# Nanobody mutations at the interface with a BP74 N-terminal domain-containing protein

Target, BP74 N-terminal domain-containing protein: MEEAYFEVIDAWEDTLIIKLIDPIRIQEARDILAGRETEKTHVMGTVVKQPADYNPGWSYHLSPFSIQFFATAIEVCDGAFRDVEKYLEEVCGAFLPNCVFCPWASRLTKEVYIGDVPSDRII

Starting nanobody binder, numbered sequentially: EVQLVESGGGLVEAGGSLRLSCVASGLTSSKLDMAWFRQVPGQEREFVSHIRYFGGSTYYADSVKGRFTISRDNAKNAMYLQMNELKPDDTAVYYCAAVEGYPSYIREPEAYDFWGQGTQVTVSS

Folding the sequences together gives this model.
């Protein structure tokens, strides 16, 4: 099973790591980073209200099964990483119905390797 | 503090066009999301349109889609609303609004920190 991790930055310069497990999505992310894809460059995914080990700074992550890339801004799911954190109790309800988050001002910046992602805990 | 000044309102016959302008001054940052709201006396302010600073995406109330176009010129700290195919129901005071950041709730007046004094648009039948 193939997996890869990518850094995403938003309009506030906050960063979020996404995990991709679909070889098609992984290739799409690499095409975006290489400049081969220039239209479908914005990340969309379903918010899971639990932290992920690869994203220790956030109380949520995007489900790896849900991630896709899109071109056209969609108001109902647009927003900032920090607002998802701030309003997390409202997510999947009044905020981000159906848990879909599509931060249109976001962009992929680089591929990240597991060894580069800080551990949540050191004993 | 940020000050917003609207202009371009007036009287126009139904089917006509107007272009509203809003110029911002006193900025501590040019990174403003901006919007148009309108108000008929005795009613709440109604969302018309929003334009993002980052990425420049635009959003419209259903009642104006296809007729109104929001745009901006960041070098002039200005926002515009091109209003075509005007109807008597578009008669209102139009307000420029702005906020620093990337608000998720863009249709609510409470999302905006800065407001202009308004410009009257009157559409005659």
């Amino acid at each position: 099973m193939e997996e890869a991790y990518f850094e995403v930055i938003d309009a506030w310069e906050d960063t979020l790591i996404i995990k991709l497990i679909d070889p098609i999505r992984i290739q799409e992310a690499r095409d975006i980073l290489a400049g081969r894809e220039t239209e479908k460059t914005h990340v969309m995914g379903t918010v899971v209200k639990q932290p992920a080990d690869y994203n220790p700074g956030w109380s949520y992550h995007l489900s790896p099964f849900s991630i896709q890339f899109f071109a056209t801004a969609i108001e109902v799911c647009d927003g900032a990483f920090r607002d998802v954190e701030k309003y997390l109790e409202e997510v999947c309800g009044a905020f981000l119905p159906n848990c879909v988050f599509c931060p249109w001002a976001s962009r992929l910046t680089k591929e990240v390797y597991i060894g580069d992602v800080p551990s949540d805990r050191i004993i | 503090e940020v000050q917003l000044v609207e202009s371009g309102g007036g009287l126009v016959e139904a089917g006509g066009s107007l272009r509203l302008s809003c110029v911002a001054s006193g900025l501590t940052s040019s990174k403003l999301d901006m919007a148009w709201f309108r108000q008929v006396p005795g009613q709440e302010r109604e969302f018309v349109s929003h334009i993002r600073y980052f990425g420049g995406s635009t959003y419209y109330a259903d009642s104006v889609k296809g007729r109104f176009t929001i745009s901006r010129d960041n070098a002039k700290n200005a926002m515009y609303l091109q209003m075509n195919e005007l109807k008597p129901d578009d008669t209102a005071v139009y307000y420029c609004a702005a906020v620093e950041g990337y608000p998720s709730y863009i249709r609510e007046p409470e999302a905006y920190d800065f407001w202009g004094q308004g410009t009257q648009v009157t559409v005659s039948s």

All structures here are models of the target with the binder, and the binding outcomes are predicted from them, not measured.

## The loops facing target Glu75 and Asp78

The I106Y mutant, altered in CDR3, is a poorer predicted binder than the starting design. The original Ile106 packs against target Glu75, whereas the tyrosine version cannot be placed on the target reliably. A long aromatic side chain may fit this spot less well than a compact, branched one. The starting sequence remains the working design.

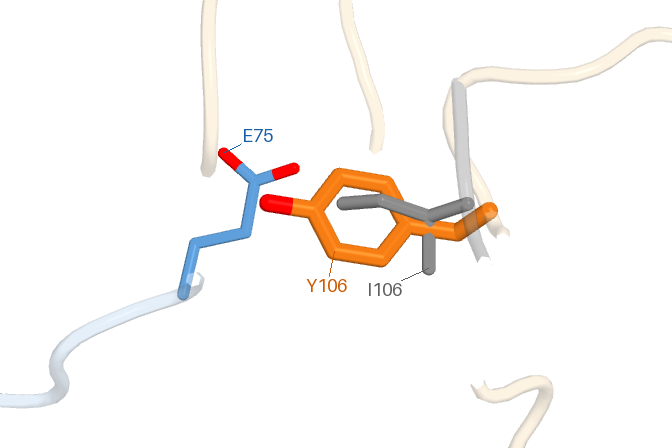
I106Y beside target Glu75, overlaid on the earlier design's pose, with the old side chain gray, the new one orange and the target blue. These views use one predicted model apiece and draw its polar contacts as dashes; a bond that most other predictions lack is treated as absent in the text.

Combining Y59N in CDR2 with Y105W in CDR3 gives a far poorer predicted binder. Binder Tyr59 lies against target Glu75 and hydrogen-bonds to Asp78, while binder Tyr105 packs on target Phe95 and hydrogen-bonds to Glu90. The mutant has no dependable pose. Either the shorter asparagine or the bulkier tryptophan could be responsible, and neither is kept.

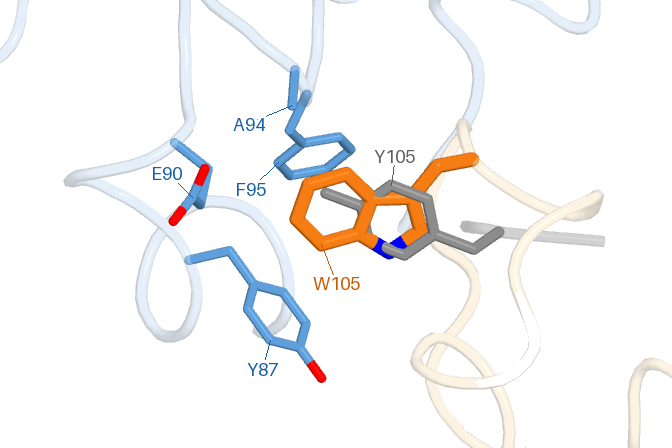
Y105W with target Tyr87, Glu90, Ala94 and Phe95.

With G55D and Y59H, both in CDR2, the mutant is about as good a predicted binder as the working design. Gly55 only grazes target Trp104, but Asp55 hydrogen-bonds to it, and binder Phe54 gains packing on target Trp104 and Ala105. His59 still rests on target Glu75 but lacks the tyrosine's hydrogen bond to Asp78. The gains and the loss may cancel, and the working design is unchanged.

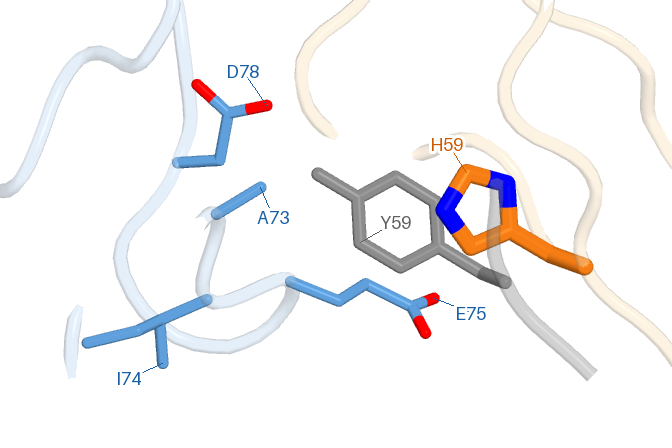
Y59H with target Ala73, Ile74, Glu75 and Asp78.

Y102S, in CDR3, makes a much poorer predicted binder. Binder Tyr102 covers target Ala11, Asp78, Gly79 and Ala105 and hydrogen-bonds to Asp78. Serine retains a hydroxyl but has neither the ring's surface nor its reach, which probably explains why the modeled complex becomes uncertain. Tyr102 stays.

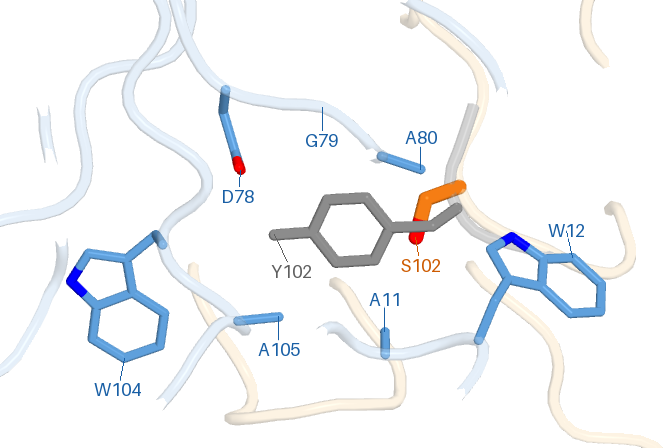
Y102S overlaid on the earlier pose, near target Ala11, Asp78, Gly79 and Ala105.

## The CDR2 flank and the length of CDR3

The mutant carrying S57G in CDR2 and E110S in CDR3 is a better predicted binder. Ser57 brushes target Ala73, Asp78 and Trp104, and Gly57 brushes only Ala73 and Trp104. Binder position 110 makes no persistent contact as either residue. The new contacts appear elsewhere: binder Tyr59 adds packing on target Ile74 and Asp78, and binder Phe54 on target Ala105.

Glycine may let CDR2 settle closer, and removing a glutamate may ease repulsion from an acidic target, but the two effects cannot be separated. Both mutations enter the working design.

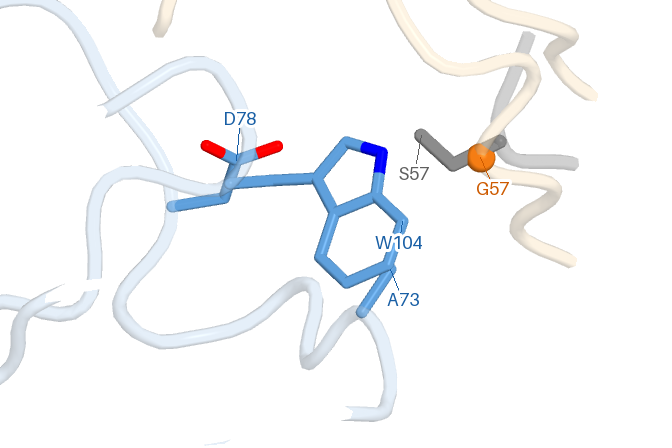
S57G with target Ala73, Asp78 and Trp104.

Y105G together with I106F yields a far poorer predicted binder. In the working design, binder Tyr105 packs against target Tyr87 and Phe95, and Ile106 against target Glu75. The mutant deletes one ring and introduces another next door, and no clear binding mode emerges. Lost aromatic packing and crowding at position 106 are both plausible causes, and the pair is discarded.

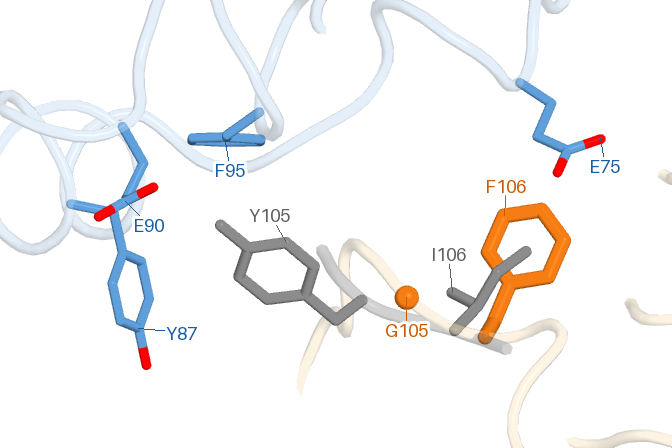
Y105G and I106F with target Glu75, Tyr87, Glu90 and Phe95.

The CDR3 pair E100K and R107G also produces a much poorer predicted binder. Binder Glu100 has only marginal contact with target Trp12, but binder Arg107 forms a salt bridge with target Glu75. Glycine cannot supply that charge pairing, a likely reason why the mutant's placement is unreliable, although the charge reversal at position 100 may contribute. Both original residues stay.

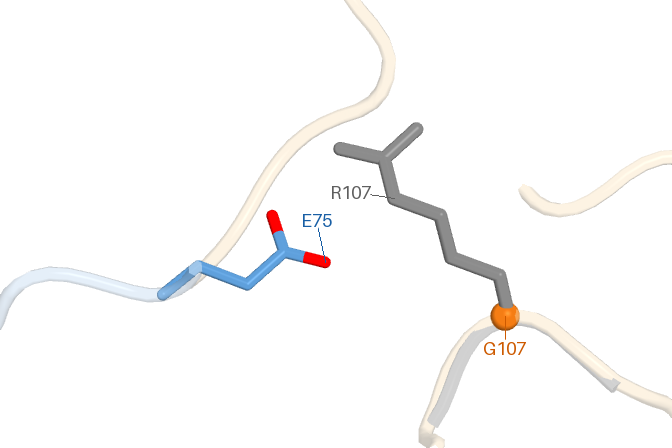
R107G overlaid on the earlier pose, beside target Glu75.

## CDR2 positions 55 and 59

G55R with Y102F gives neither a better nor a poorer predicted binder. Where Gly55 scarcely reaches target Trp104, Arg55 packs on target His42 and Trp104 and hydrogen-bonds to Thr41 and His42. Phe102 preserves the tyrosine's packing on target Ala11, Trp12, Asp78, Gly79 and Ala105, but has no hydroxyl to offer Asp78.

The ring thus seems sufficient to hold this patch, though a gain from arginine could be masking a cost from the missing hydroxyl. Neither mutation is carried forward.

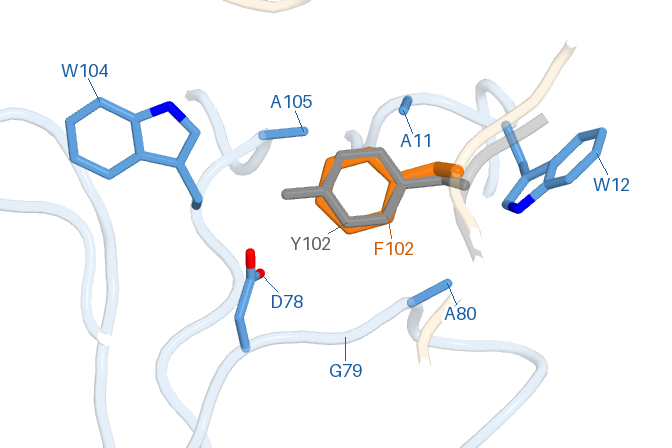
Y102F with target Ala11, Trp12, Asp78, Gly79 and Ala105.

G55Q alone makes a better predicted binder. Glycine leaves the neighboring target surface almost unused, whereas Gln55 packs on target Trp104 and hydrogen-bonds to His42. Glutamine appears well suited here, since its methylenes can lie against the indole while its amide reaches a polar partner. Gln55 joins Gly57 and Ser110 in the working design.

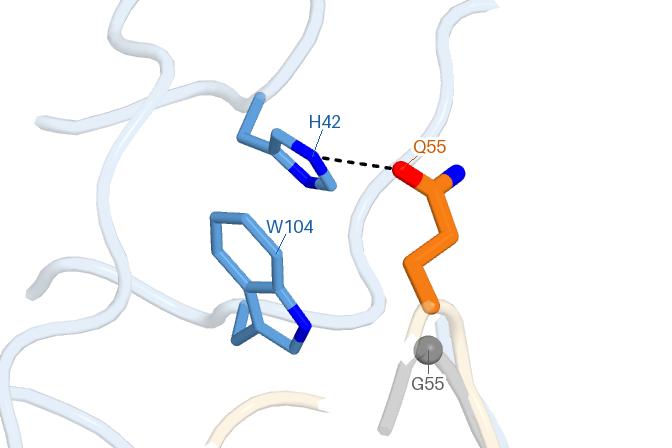
G55Q with target His42 and Trp104.

Applied to this working design, Y59H results in a far poorer predicted binder. Binder Tyr59 now spans target Ala73, Ile74, Glu75 and Asp78 and retains its hydrogen bond to Asp78. With histidine, the models give no trustworthy pose.

The same mutation was tolerated alongside G55D in the starting sequence. Asp55 may have compensated there, or the tyrosine may matter more now that it packs more broadly. Tyr59 is retained.

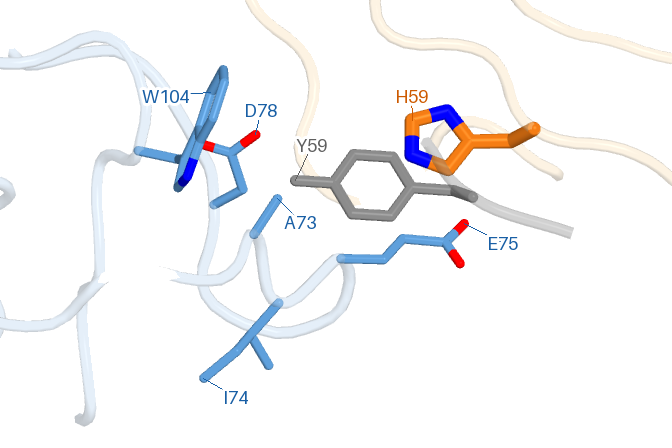
Y59H with target Ala73, Ile74, Glu75, Asp78 and Trp104.

A mutant with Y59D and Y105T is a far poorer predicted binder, and its position on the target is unresolved. Aspartate removes the Tyr59 ring and would bring a negative charge toward target Glu75 and Asp78. Threonine is probably too short to replace binder Tyr105 against target Tyr87 and Phe95. Either could account for the result, so both are dropped.

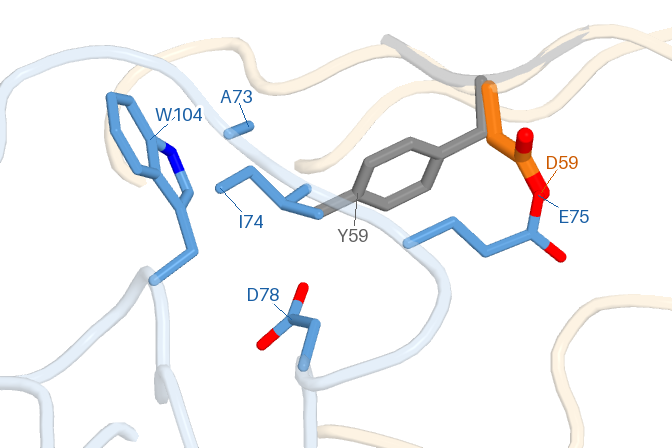
Y59D overlaid on the earlier pose, near target Ala73, Ile74, Glu75 and Asp78.

## Target Tyr87, Phe95 and the opposite CDR2 edge

G56S and Y105N together make a much poorer predicted binder, again without a well-defined complex. Binder Gly56, in CDR2, has no lasting target contact, though serine could restrict the loop's backbone. Asparagine at binder position 105 offers a small polar group where a ring had packed on target Tyr87 and Phe95. That loss is the more obvious explanation, but it is not tested alone. The working design stands.

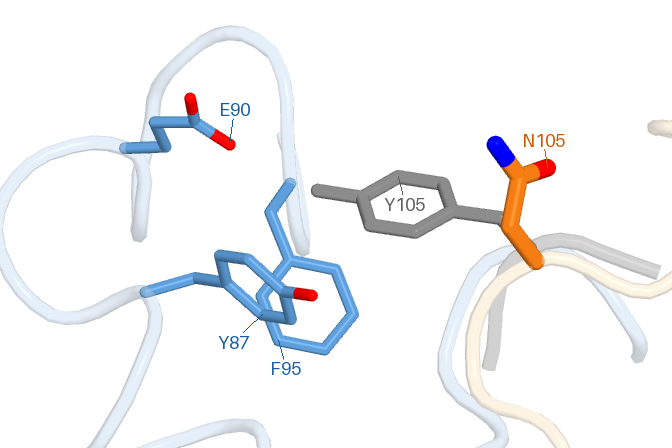
Y105N overlaid on the earlier pose, near target Tyr87, Glu90 and Phe95.

Pairing Y105G with I106Y leads to a far poorer predicted binder. The original residues pack on target Tyr87 and Phe95 and on Glu75, respectively, and the mutant cannot be positioned with confidence. As with Phe106, a ring at binder position 106 does not make up for one removed from 105. Neither mutation is adopted.

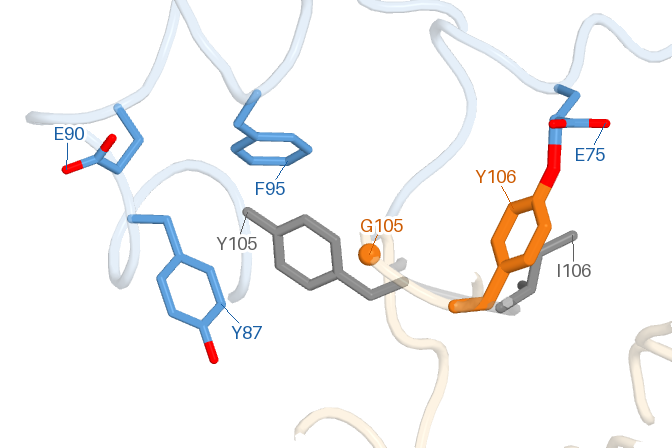
Y105G and I106Y with target Glu75, Tyr87, Glu90 and Phe95.

The mutant with F54G in CDR2 and S104D in CDR3 is a far poorer predicted binder. Binder Phe54 packs on target Ala11 and Ala105, and its backbone hydrogen-bonds to target Trp104. Binder Ser104 sits against target Asp83 and Phe95, hydrogen-bonding to Asp83 and the backbone of Ala80.

Glycine removes the Phe54 ring, while aspartate would replace a hydrogen-bond donor with a negative charge facing Asp83. No reliable pose remains to distinguish these effects, and both mutations are set aside.

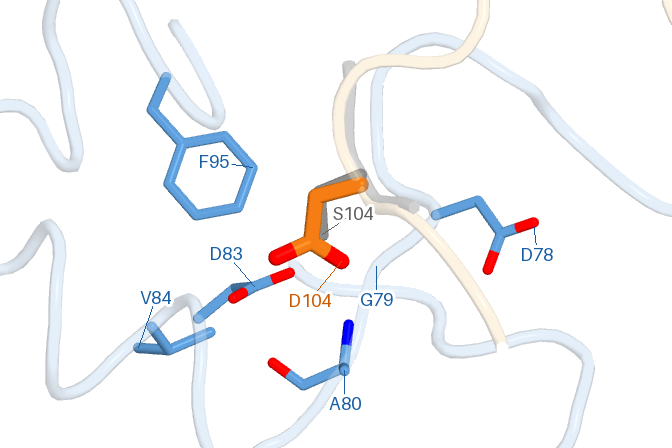
S104D overlaid on the earlier pose, near target Ala80, Asp83 and Phe95.

T58A in CDR2 with Y105F in CDR3 gives a better predicted binder. Thr58 makes no consistent target contact, and Ala58 just touches target Ala73. Binder Phe105 packs on target Tyr87 and Phe95 as the tyrosine did, suggesting that this site needs the ring more than the hydroxyl. Meanwhile, binder Phe54 leaves target Ala11 and gains packing on target Trp104 and Arg107.

The benefit could come from a shift in CDR2, a more hydrophobic ring in CDR3, or both. The two mutations pass into the working design.

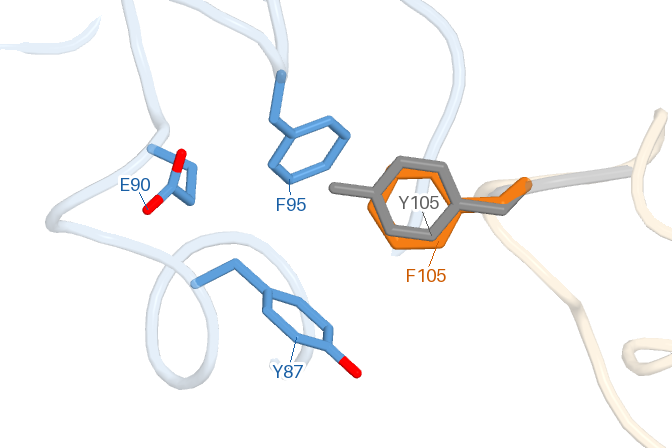
Y105F with target Tyr87, Glu90 and Phe95.

## CDR3 against target Ala11, Gly79 and Asp83

With Y102Q, the nanobody is a far poorer predicted binder. Binder Tyr102 packs on target Ala11, Trp12, Asp78, Gly79 and Ala105, and hydrogen-bonds to Asp78 and the Ala105 backbone. Gln102 hydrogen-bonds to target Asp78 and the Gly79 backbone, and to Trp12 through its own backbone, but packs only on Ala11. Binder Phe54 also moves from target Trp104 back to Ala11.

Together with the serine and phenylalanine mutants, this suggests that hydrogen bonds cannot replace the ring's broad packing. Tyr102 is kept.

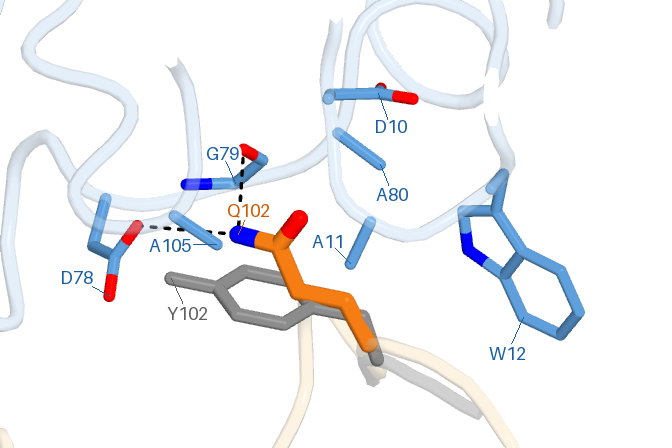
Y102Q with target Ala11, Trp12, Asp78, Gly79 and Ala105.

Y102Q combined with S104Y is likewise a much poorer predicted binder than the working design. Besides giving up the Tyr102 ring, it puts a large side chain where binder Ser104 fits against target Ala80, Asp83 and Phe95. The pose is uncertain here, unlike with Y102Q alone, which hints that tyrosine crowds the site. Neither mutation is retained.

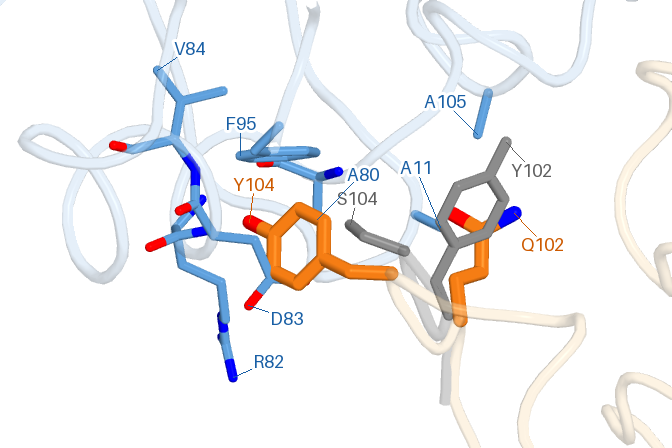
Y102Q and S104Y overlaid on the earlier pose, near target Ala11, Ala80, Asp83, Phe95 and Ala105.

## The interface as a whole

The best design carries G55Q, S57G, T58A, Y105F and E110S. It is a far better predicted binder than the starting nanobody, and its interface is modeled with confidence.

Final binder: EVQLVESGGGLVEAGGSLRLSCVASGLTSSKLDMAWFRQVPGQEREFVSHIRYFQGGAYYADSVKGRFTISRDNAKNAMYLQMNELKPDDTAVYYCAAVEGYPSFIREPSAYDFWGQGTQVTVSS

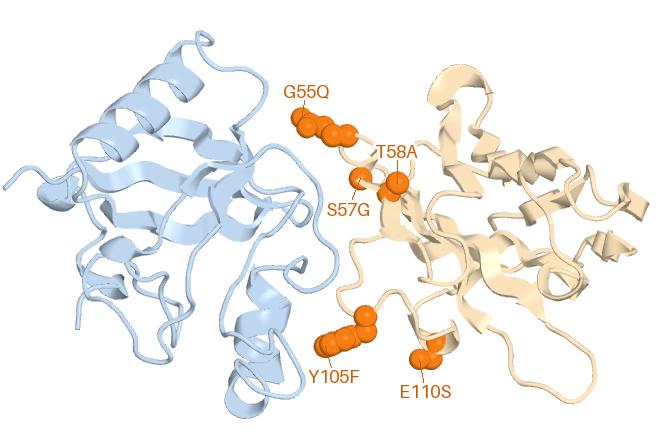
The whole final complex, with the target pale blue, the binder pale orange and side chains that differ from the start as orange spheres.

The predictions favor aromatic packing at several binder positions. Position 102 needs a ring over target Ala11, Trp12, Asp78, Gly79 and Ala105, preferably the original tyrosine. Tyr59 suits the stretch from target Ala73 to Asp78, Phe105 suits target Tyr87 and Phe95, and Phe54 lies against target Trp104, Ala105 and Arg107.

Around these rings, the models favor partners for the target's acidic residues. Binder Arg52, which is never mutated, forms a salt bridge with target Asp78, binder Arg107 pairs with Glu75, and the small hydroxyl of binder Ser104 bonds to Asp83. Glutamine at binder position 55 adds contact with target His42 and Trp104, and compact isoleucine suits position 106. Gly57, Ala58 and Ser110 are also favored, though each is supported only as part of a pair.

The changes to avoid, by these predictions, are small or polar replacements for the rings and aromatic bulk at position 106. Evidence from double mutants also argues, less directly, against removing binder Arg107, enlarging Ser104, or placing a negative charge at positions 59 and 104.